Scientist: The target is a bacterial acyl carrier protein: MTDTTVGRVSEVVAHVLELDVRTLDADTRLFGALPELDSLAVLELIAALEDRFGFVFDPDDVSGDAFESIGTLAALVDSRL
The starting binder is a nanobody: QVQLQESGGGLVQAGGSLRLSCAASERTLFKATVGWYRQAPGKEREFVATIHPLGITNYADSVKGRFTISRDNAKNTVYLQMNSLKPEDTAVYYCAAILYRGGRTYEYWGQGTQVTVSS
Where do they meet?

Colleague: Numbering sequentially along each chain, not by an antibody scheme, the target offers a hydrophobic helical face of Leu40, Val42, Leu43 and Ile46, bordered by Ser39, Glu44 and Glu50. Beside it lie Phe31, Phe67 and the stretch from Phe57 to Ser63. All three nanobody CDR loops reach this site. None of these binders has been made or tested, so every structure and outcome here is a prediction.

Scientist: Take the binder mutant Phe30→Met + His52→Ser + Pro53→Arg + Tyr100→Met. The original residues span the target from Pro59 and Val62 to Ser39 and Leu43. Keep, cut, or indifferent?

Colleague: Cut; predicted binding worsens. No reliable pose emerges, so contacts cannot tell us which mutation is responsible.

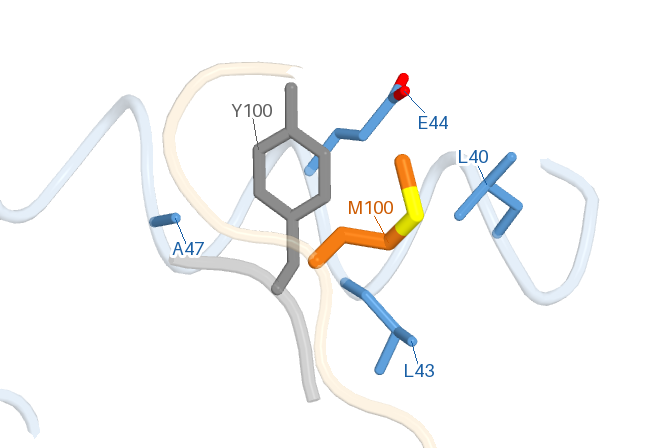
Tyr100→Met laid onto the earlier pose, with the old side chain gray, the new one orange, and target Leu40, Leu43, Glu44 and Ala47 blue. Only one of the repeated predictions is pictured each time, with dashes for its possible hydrogen bonds; the discussion ignores those that don't recur across predictions.

Scientist: Thr33 in CDR1 only grazes target Leu43. Does Thr33→Leu bind more tightly or more loosely than the starting design?

Colleague: Far more tightly, by prediction, and it becomes the best design so far. Leucine rests against target Ser39 and Leu43, probably because its longer hydrocarbon side chain spans a gap that threonine leaves open.

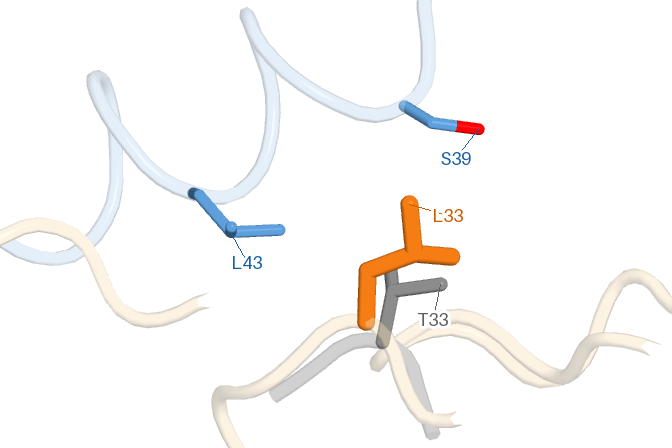
Thr33→Leu beside target Ser39 and Leu43.

Scientist: Pro53 in CDR2 sits on target Val42, Leu43 and Ile46. Would Pro53→Ile be a stronger or weaker candidate?

Colleague: Far weaker, the prediction says. Isoleucine keeps those partners and adds target Val62, while binder His52 gains Val42 and binder Leu33 loses Leu43. Proline's compact, rigid ring may help its neighbors seat properly.

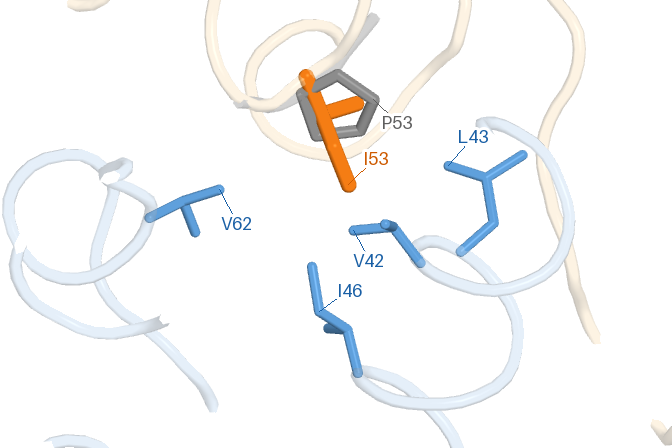
Pro53→Ile among target Val42, Leu43, Ile46 and Val62.

Scientist: Say whether Phe30→Tyr + Leu33→Ile + Ile56→Ala + Ile98→Leu hurts or helps. On the target, the phenylalanine covers Phe57, Asp58, Pro59 and Val62, position 56 meets Phe31, and the other two share Leu43.

Colleague: It hurts predicted binding. Tyrosine loses target Phe57 and Asp58, alanine hardly reaches Phe31, and binder Pro53 loses Ile46. Those losses may outweigh binder Leu98 reaching target Leu40 and binder His52 hydrogen bonding to Ser39, but no single mutation can be blamed.

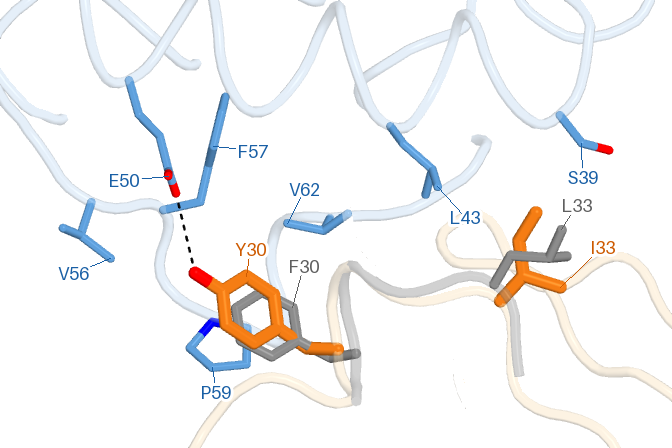
Phe30→Tyr and Leu33→Ile with target Ser39, Leu43, Phe57, Pro59 and Val62.

Scientist: Is Pro53→Leu, over target Val42, Leu43 and Ile46, a gain-of-affinity mutation?

Colleague: No, predicted affinity falls sharply. The contacts shift just as with isoleucine, including binder Leu33 losing target Leu43. Extra hydrophobic bulk apparently cannot replace proline's shape.

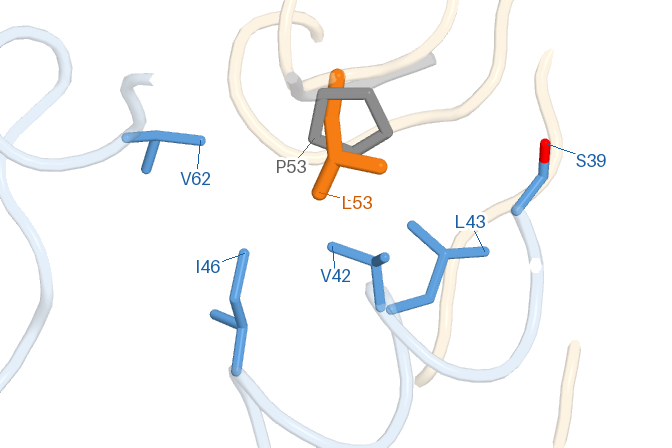
Pro53→Leu among target Ser39, Val42, Leu43, Ile46 and Val62.

Scientist: Ile98 in CDR3 leans on target Leu43. What is your call on Ile98→Leu: keep, cut, or indifferent?

Colleague: Indifferent; computed binding is flat, so isoleucine stays. Leucine meets the same residue, and the two isomers seem to cover it equally well.

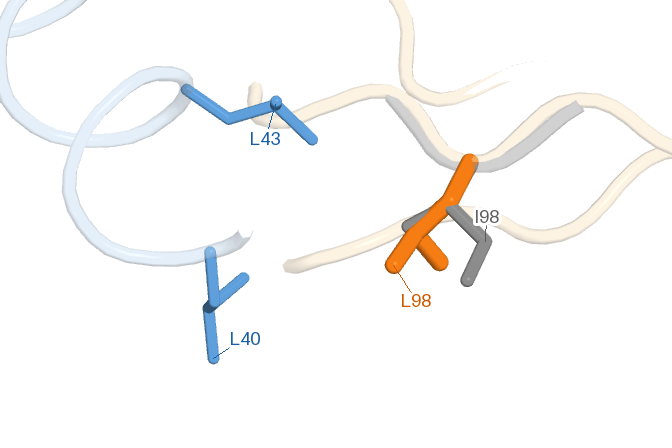
Ile98→Leu near target Leu40 and Leu43.

Scientist: Does Arg27→Trp + Phe30→Tyr + Leu54→Met + Ile56→Trp bind more tightly or more loosely? The arginine skims target Pro59, the phenylalanine covers it, and the other two share target Phe31.

Colleague: More loosely, as modelled. Tyrosine hydrogen bonds to the target's Phe57 backbone and binder His52 to Ser39, but binder Trp27 finds no lasting partner and methionine lacks leucine's contact with target Ser63. Binder Leu33 loses both its partners, and Pro53 loses target Val42. The added hydrogen bonds apparently do not repay the lost packing.

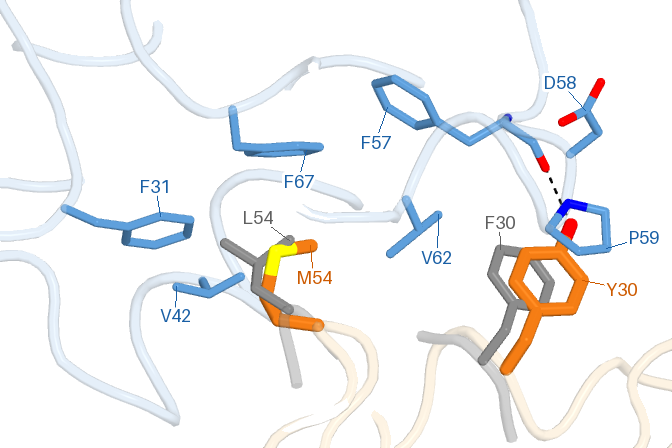
Leu54→Met and Phe30→Tyr with target Phe31, Val42, Phe57, Pro59, Val62 and Phe67.

Scientist: Binder Phe30 lies across target Phe57, Asp58, Pro59 and Val62. Would Phe30→Trp be stronger or weaker?

Colleague: Much weaker, by prediction. Tryptophan retains those partners, while binder Lys31 loses target Ile46. The larger ring may crowd its neighbor, though the contacts hardly explain so large a drop.

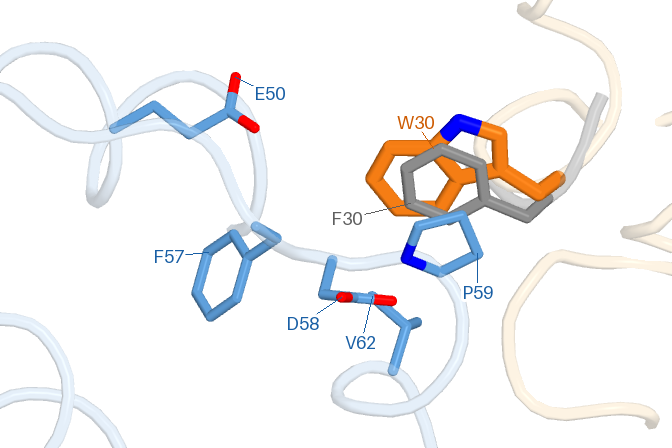
Phe30→Trp with target Glu50, Phe57, Asp58, Pro59 and Val62.

Scientist: His52 in CDR2 rests against target Ser39. Does His52→Ser hurt or help?

Colleague: Neither, in the prediction, so histidine stays. Serine also touches Ser39, which suggests that the histidine ring adds little.

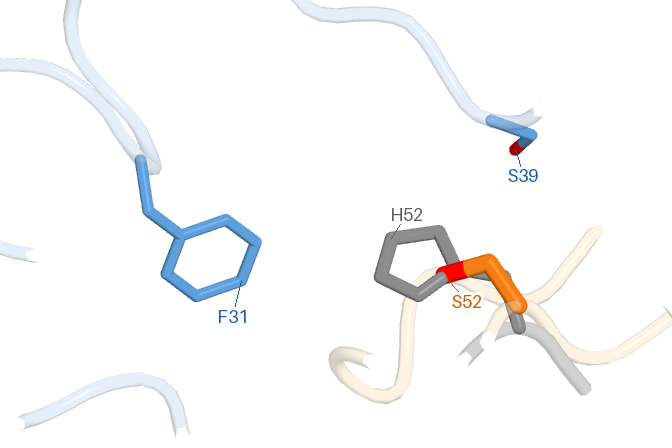
His52→Ser near target Phe31 and Ser39.

Scientist: Does Phe30→Asn + His52→Gln + Ile98→Pro + Tyr100→Phe gain affinity? The first two original residues meet target Pro59 and Ser39 respectively, and the others share Leu43.

Colleague: No, expected affinity drops steeply, and the pose is uncertain. Losing the aromatic ring at 30 or forcing proline into CDR3 could each be costly, but this mutant cannot separate them.

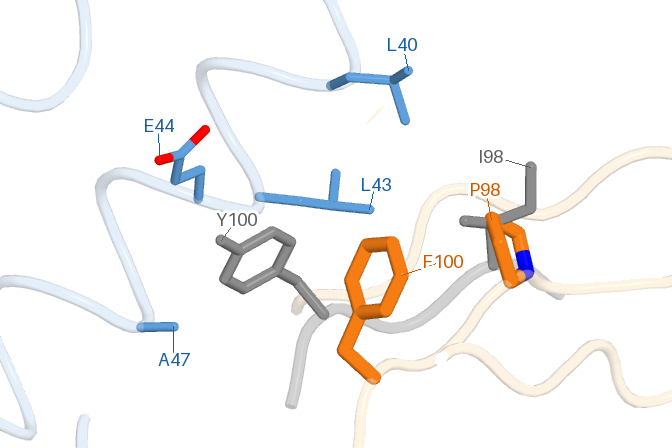
Tyr100→Phe and Ile98→Pro laid onto the earlier pose, with target Leu40, Leu43, Glu44 and Ala47.

Scientist: Give me a call on His52→Asp, where histidine touches target Ser39: keep, cut, or indifferent?

Colleague: Keep; predicted binding improves greatly, and Asp52 joins Leu33 in the best design so far. Aspartate stays against Ser39 and adds a hydrogen bond to it. A short carboxylate is a good acceptor for a serine, which plausibly explains its advantage here even on an acidic target.

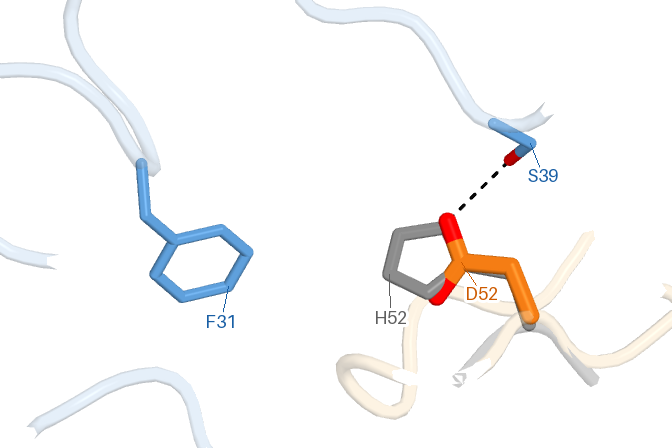
His52→Asp near target Phe31 and Ser39.

Scientist: Thr28 in CDR1 has no lasting contact with the target. Does Thr28→Ile bind more tightly or more loosely than the best design so far?

Colleague: Neither; it is predicted to bind about as well, and threonine stays. Isoleucine does not engage the target either, so its hydrophobic surface probably goes unused.

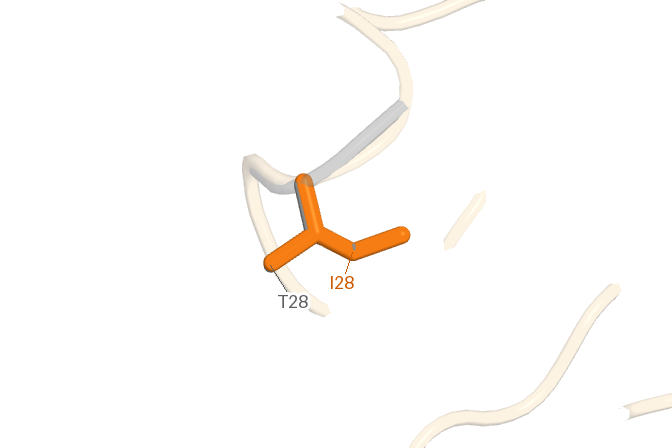
Thr28→Ile, with no target residue near enough to draw.

Scientist: Would Pro53→Ser, replacing the ring on target Val42, Leu43 and Ile46, be stronger or weaker?

Colleague: Weaker, as computed. Serine only brushes those residues and Val62. Binder Leu33 and Ile98 both lose target Leu43, with Ile98 meeting Leu40 instead. A small polar residue likely supplies neither proline's nonpolar surface nor its rigidity.

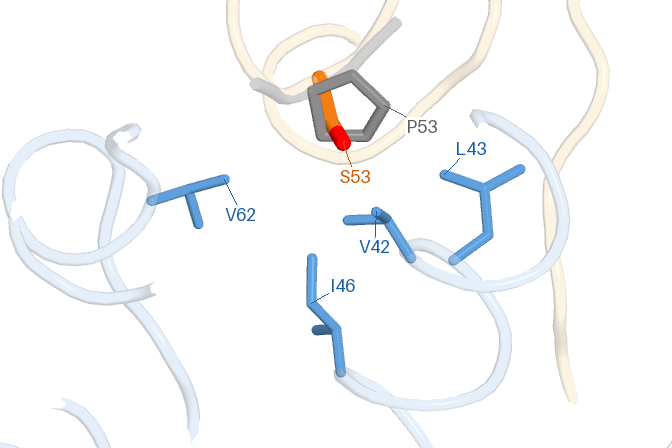
Pro53→Ser among target Val42, Leu43, Ile46 and Val62.

Scientist: Say whether Arg27→Ile + Phe30→Met + Asp52→Gln + Tyr100→Trp hurts or helps. The first two original residues sit by target Pro59, aspartate bonds to Ser39, and tyrosine covers Leu43, Glu44 and Ala47.

Colleague: It hurts predicted binding badly. Glutamine loses the Ser39 hydrogen bond, methionine gives up target Phe57 and Asp58, and isoleucine makes no stable contact, while tryptophan keeps tyrosine's partners. The losses at 30 and 52 may both contribute.

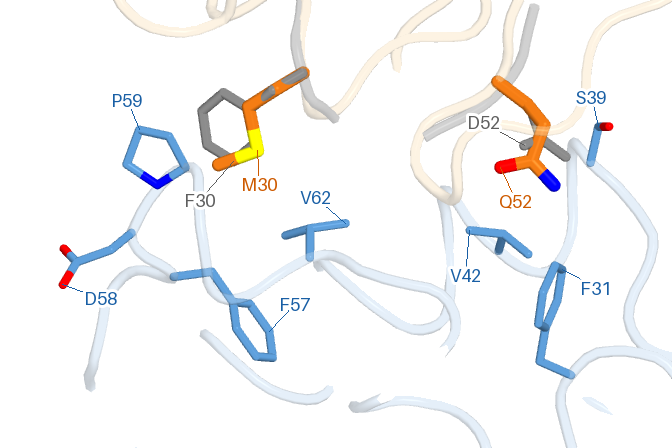
Phe30→Met and Asp52→Gln with target Phe31, Ser39, Val42, Phe57, Pro59 and Val62.

Scientist: Is Phe30→Tyr alone a gain in affinity? The existing ring covers target Phe57, Asp58, Pro59 and Val62.

Colleague: No, predicted affinity is about unchanged, so phenylalanine stays. Tyrosine trades packing against Phe57 for a hydrogen bond to its backbone and keeps the other partners, apparently an even exchange.

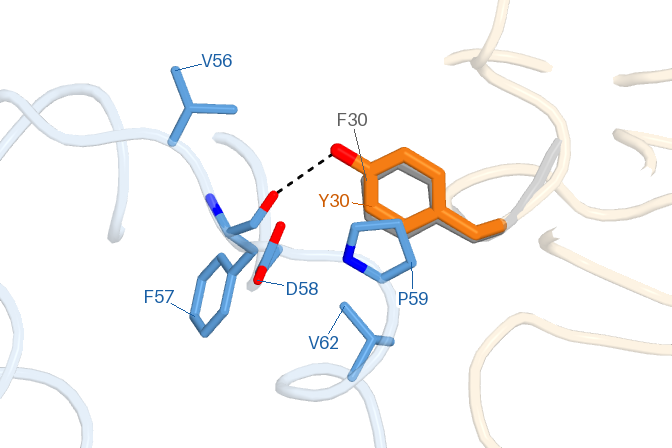
Phe30→Tyr with target Val56, Phe57, Asp58, Pro59 and Val62.

Scientist: Consider Arg27→Ala + Phe30→Gly + Asp52→Tyr + Leu54→His. The original residues meet the target around Pro59, at Ser39, and between Phe31 and Val62. Keep, cut, or indifferent?

Colleague: Cut; modelled binding is far worse, with no trustworthy pose to inspect. Removing a ring, replacing the aspartate and making position 54 polar could all play a part.

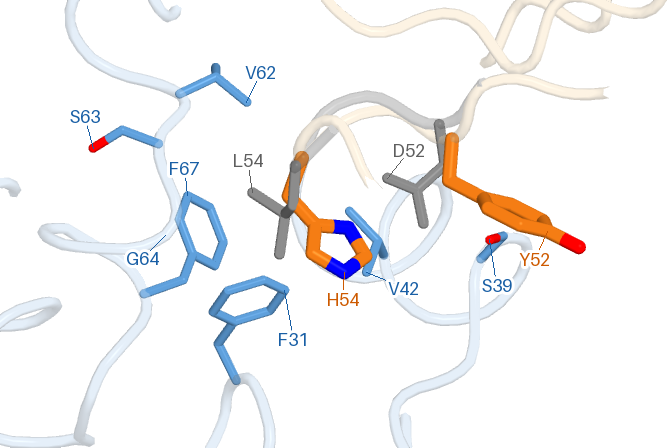
Leu54→His and Asp52→Tyr laid onto the earlier pose, with target Phe31, Ser39, Val42, Val62 and Phe67.

Scientist: Leu54 in CDR2 nestles among target Phe31, Val42, Val62, Ser63 and Phe67. Does Leu54→Asp bind more tightly or more loosely?

Colleague: Far more loosely, by prediction. The pose is unresolved, but burying a charge in this largely hydrophobic pocket would probably strip away its water without offering a compensating partner.

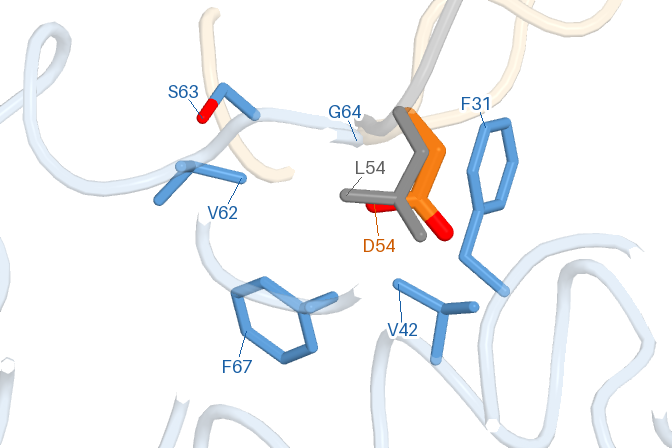
Leu54→Asp laid onto the earlier pose, with target Phe31, Val42, Val62, Ser63 and Phe67.

Scientist: Would the binder mutant Leu33→Ile + Gly55→Asp + Asn58→Asp + Thr105→Phe be stronger or weaker? Of the original residues, only the leucine steadily touches the target, at Ser39 and Leu43.

Colleague: Stronger, the prediction says, and all four enter the best design so far. Isoleucine keeps both partners and adds target Leu40. Phe105 in CDR3 covers target Leu40, Leu43 and Glu44, while binder Ile98 loses Leu43. Neither new aspartate engages the target. Broader hydrophobic coverage of the helix is a likely reason, though no mutation is isolated.

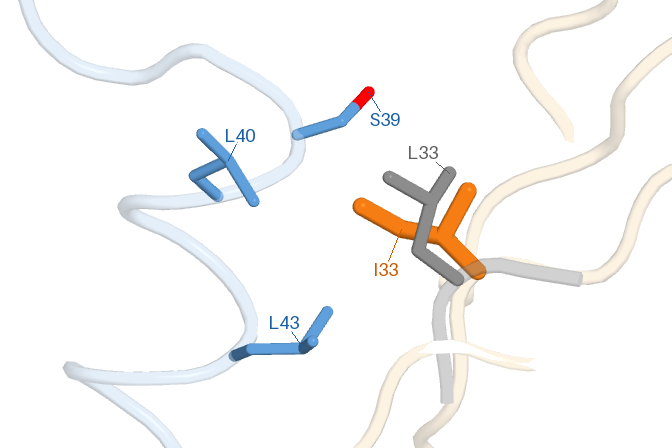
Leu33→Ile beside target Ser39, Leu40 and Leu43.

Scientist: Binder Pro53 still sits on target Val42, Leu43 and Ile46. Does Pro53→Asn hurt or help?

Colleague: It hurts predicted binding greatly. Asparagine leaves those residues and touches only target Val62. A polar amide seems a poor substitute for a rigid, nonpolar ring on this surface.

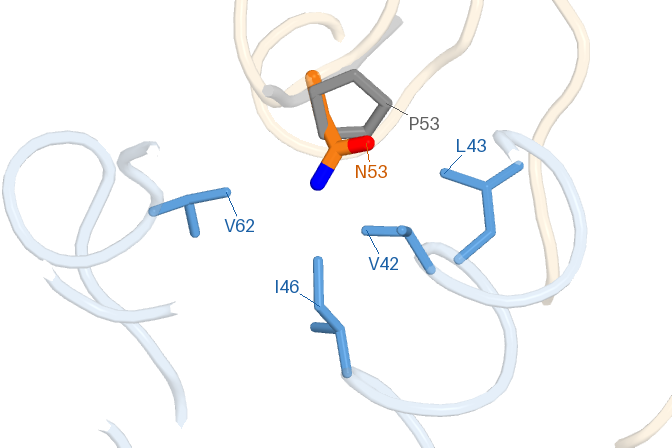
Pro53→Asn with target Val42, Leu43, Ile46 and Val62.

Scientist: Which design ranks best overall?

Colleague: The one carrying Thr33→Ile + His52→Asp + Gly55→Asp + Asn58→Asp + Thr105→Phe. Its interface is confidently modelled, and it is predicted to bind far better than the start. Its sequence is: QVQLQESGGGLVQAGGSLRLSCAASERTLFKAIVGWYRQAPGKEREFVATIDPLDITDYADSVKGRFTISRDNAKNTVYLQMNSLKPEDTAVYYCAAILYRGGRFYEYWGQGTQVTVSS

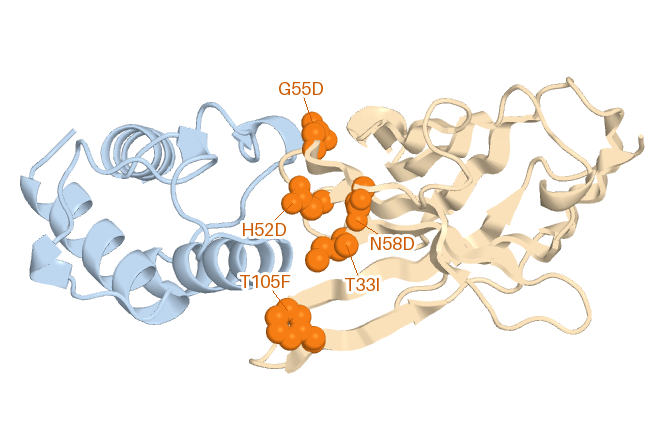
The final complex, with the target pale blue, the binder pale orange, and side chains that differ from the start as orange spheres.

Scientist: So what does this target want from a binder?

Colleague: The predictions favor closely fitted hydrophobic side chains with a well-placed polar contact. At the center, they favor binder Pro53 on target Val42, Leu43 and Ile46, and binder Leu54 in the pocket lined by Phe31, Val62 and Phe67. Position 52 does best as an aspartate hydrogen bonding to target Ser39. Position 33 suits leucine or isoleucine against target Leu43, and position 30 suits phenylalanine or tyrosine over target Pro59 and Val62.

The best design also lays Tyr100 and Phe105 along the target helix, rests Ile56 on target Phe31, and pairs Lys31 with target Glu50 in a salt bridge, though their separate contributions are unknown. The predictions argue against replacing Pro53, putting a negative charge at 54, enlarging position 30 to tryptophan, or adding hydrogen bonds at the expense of the central packing.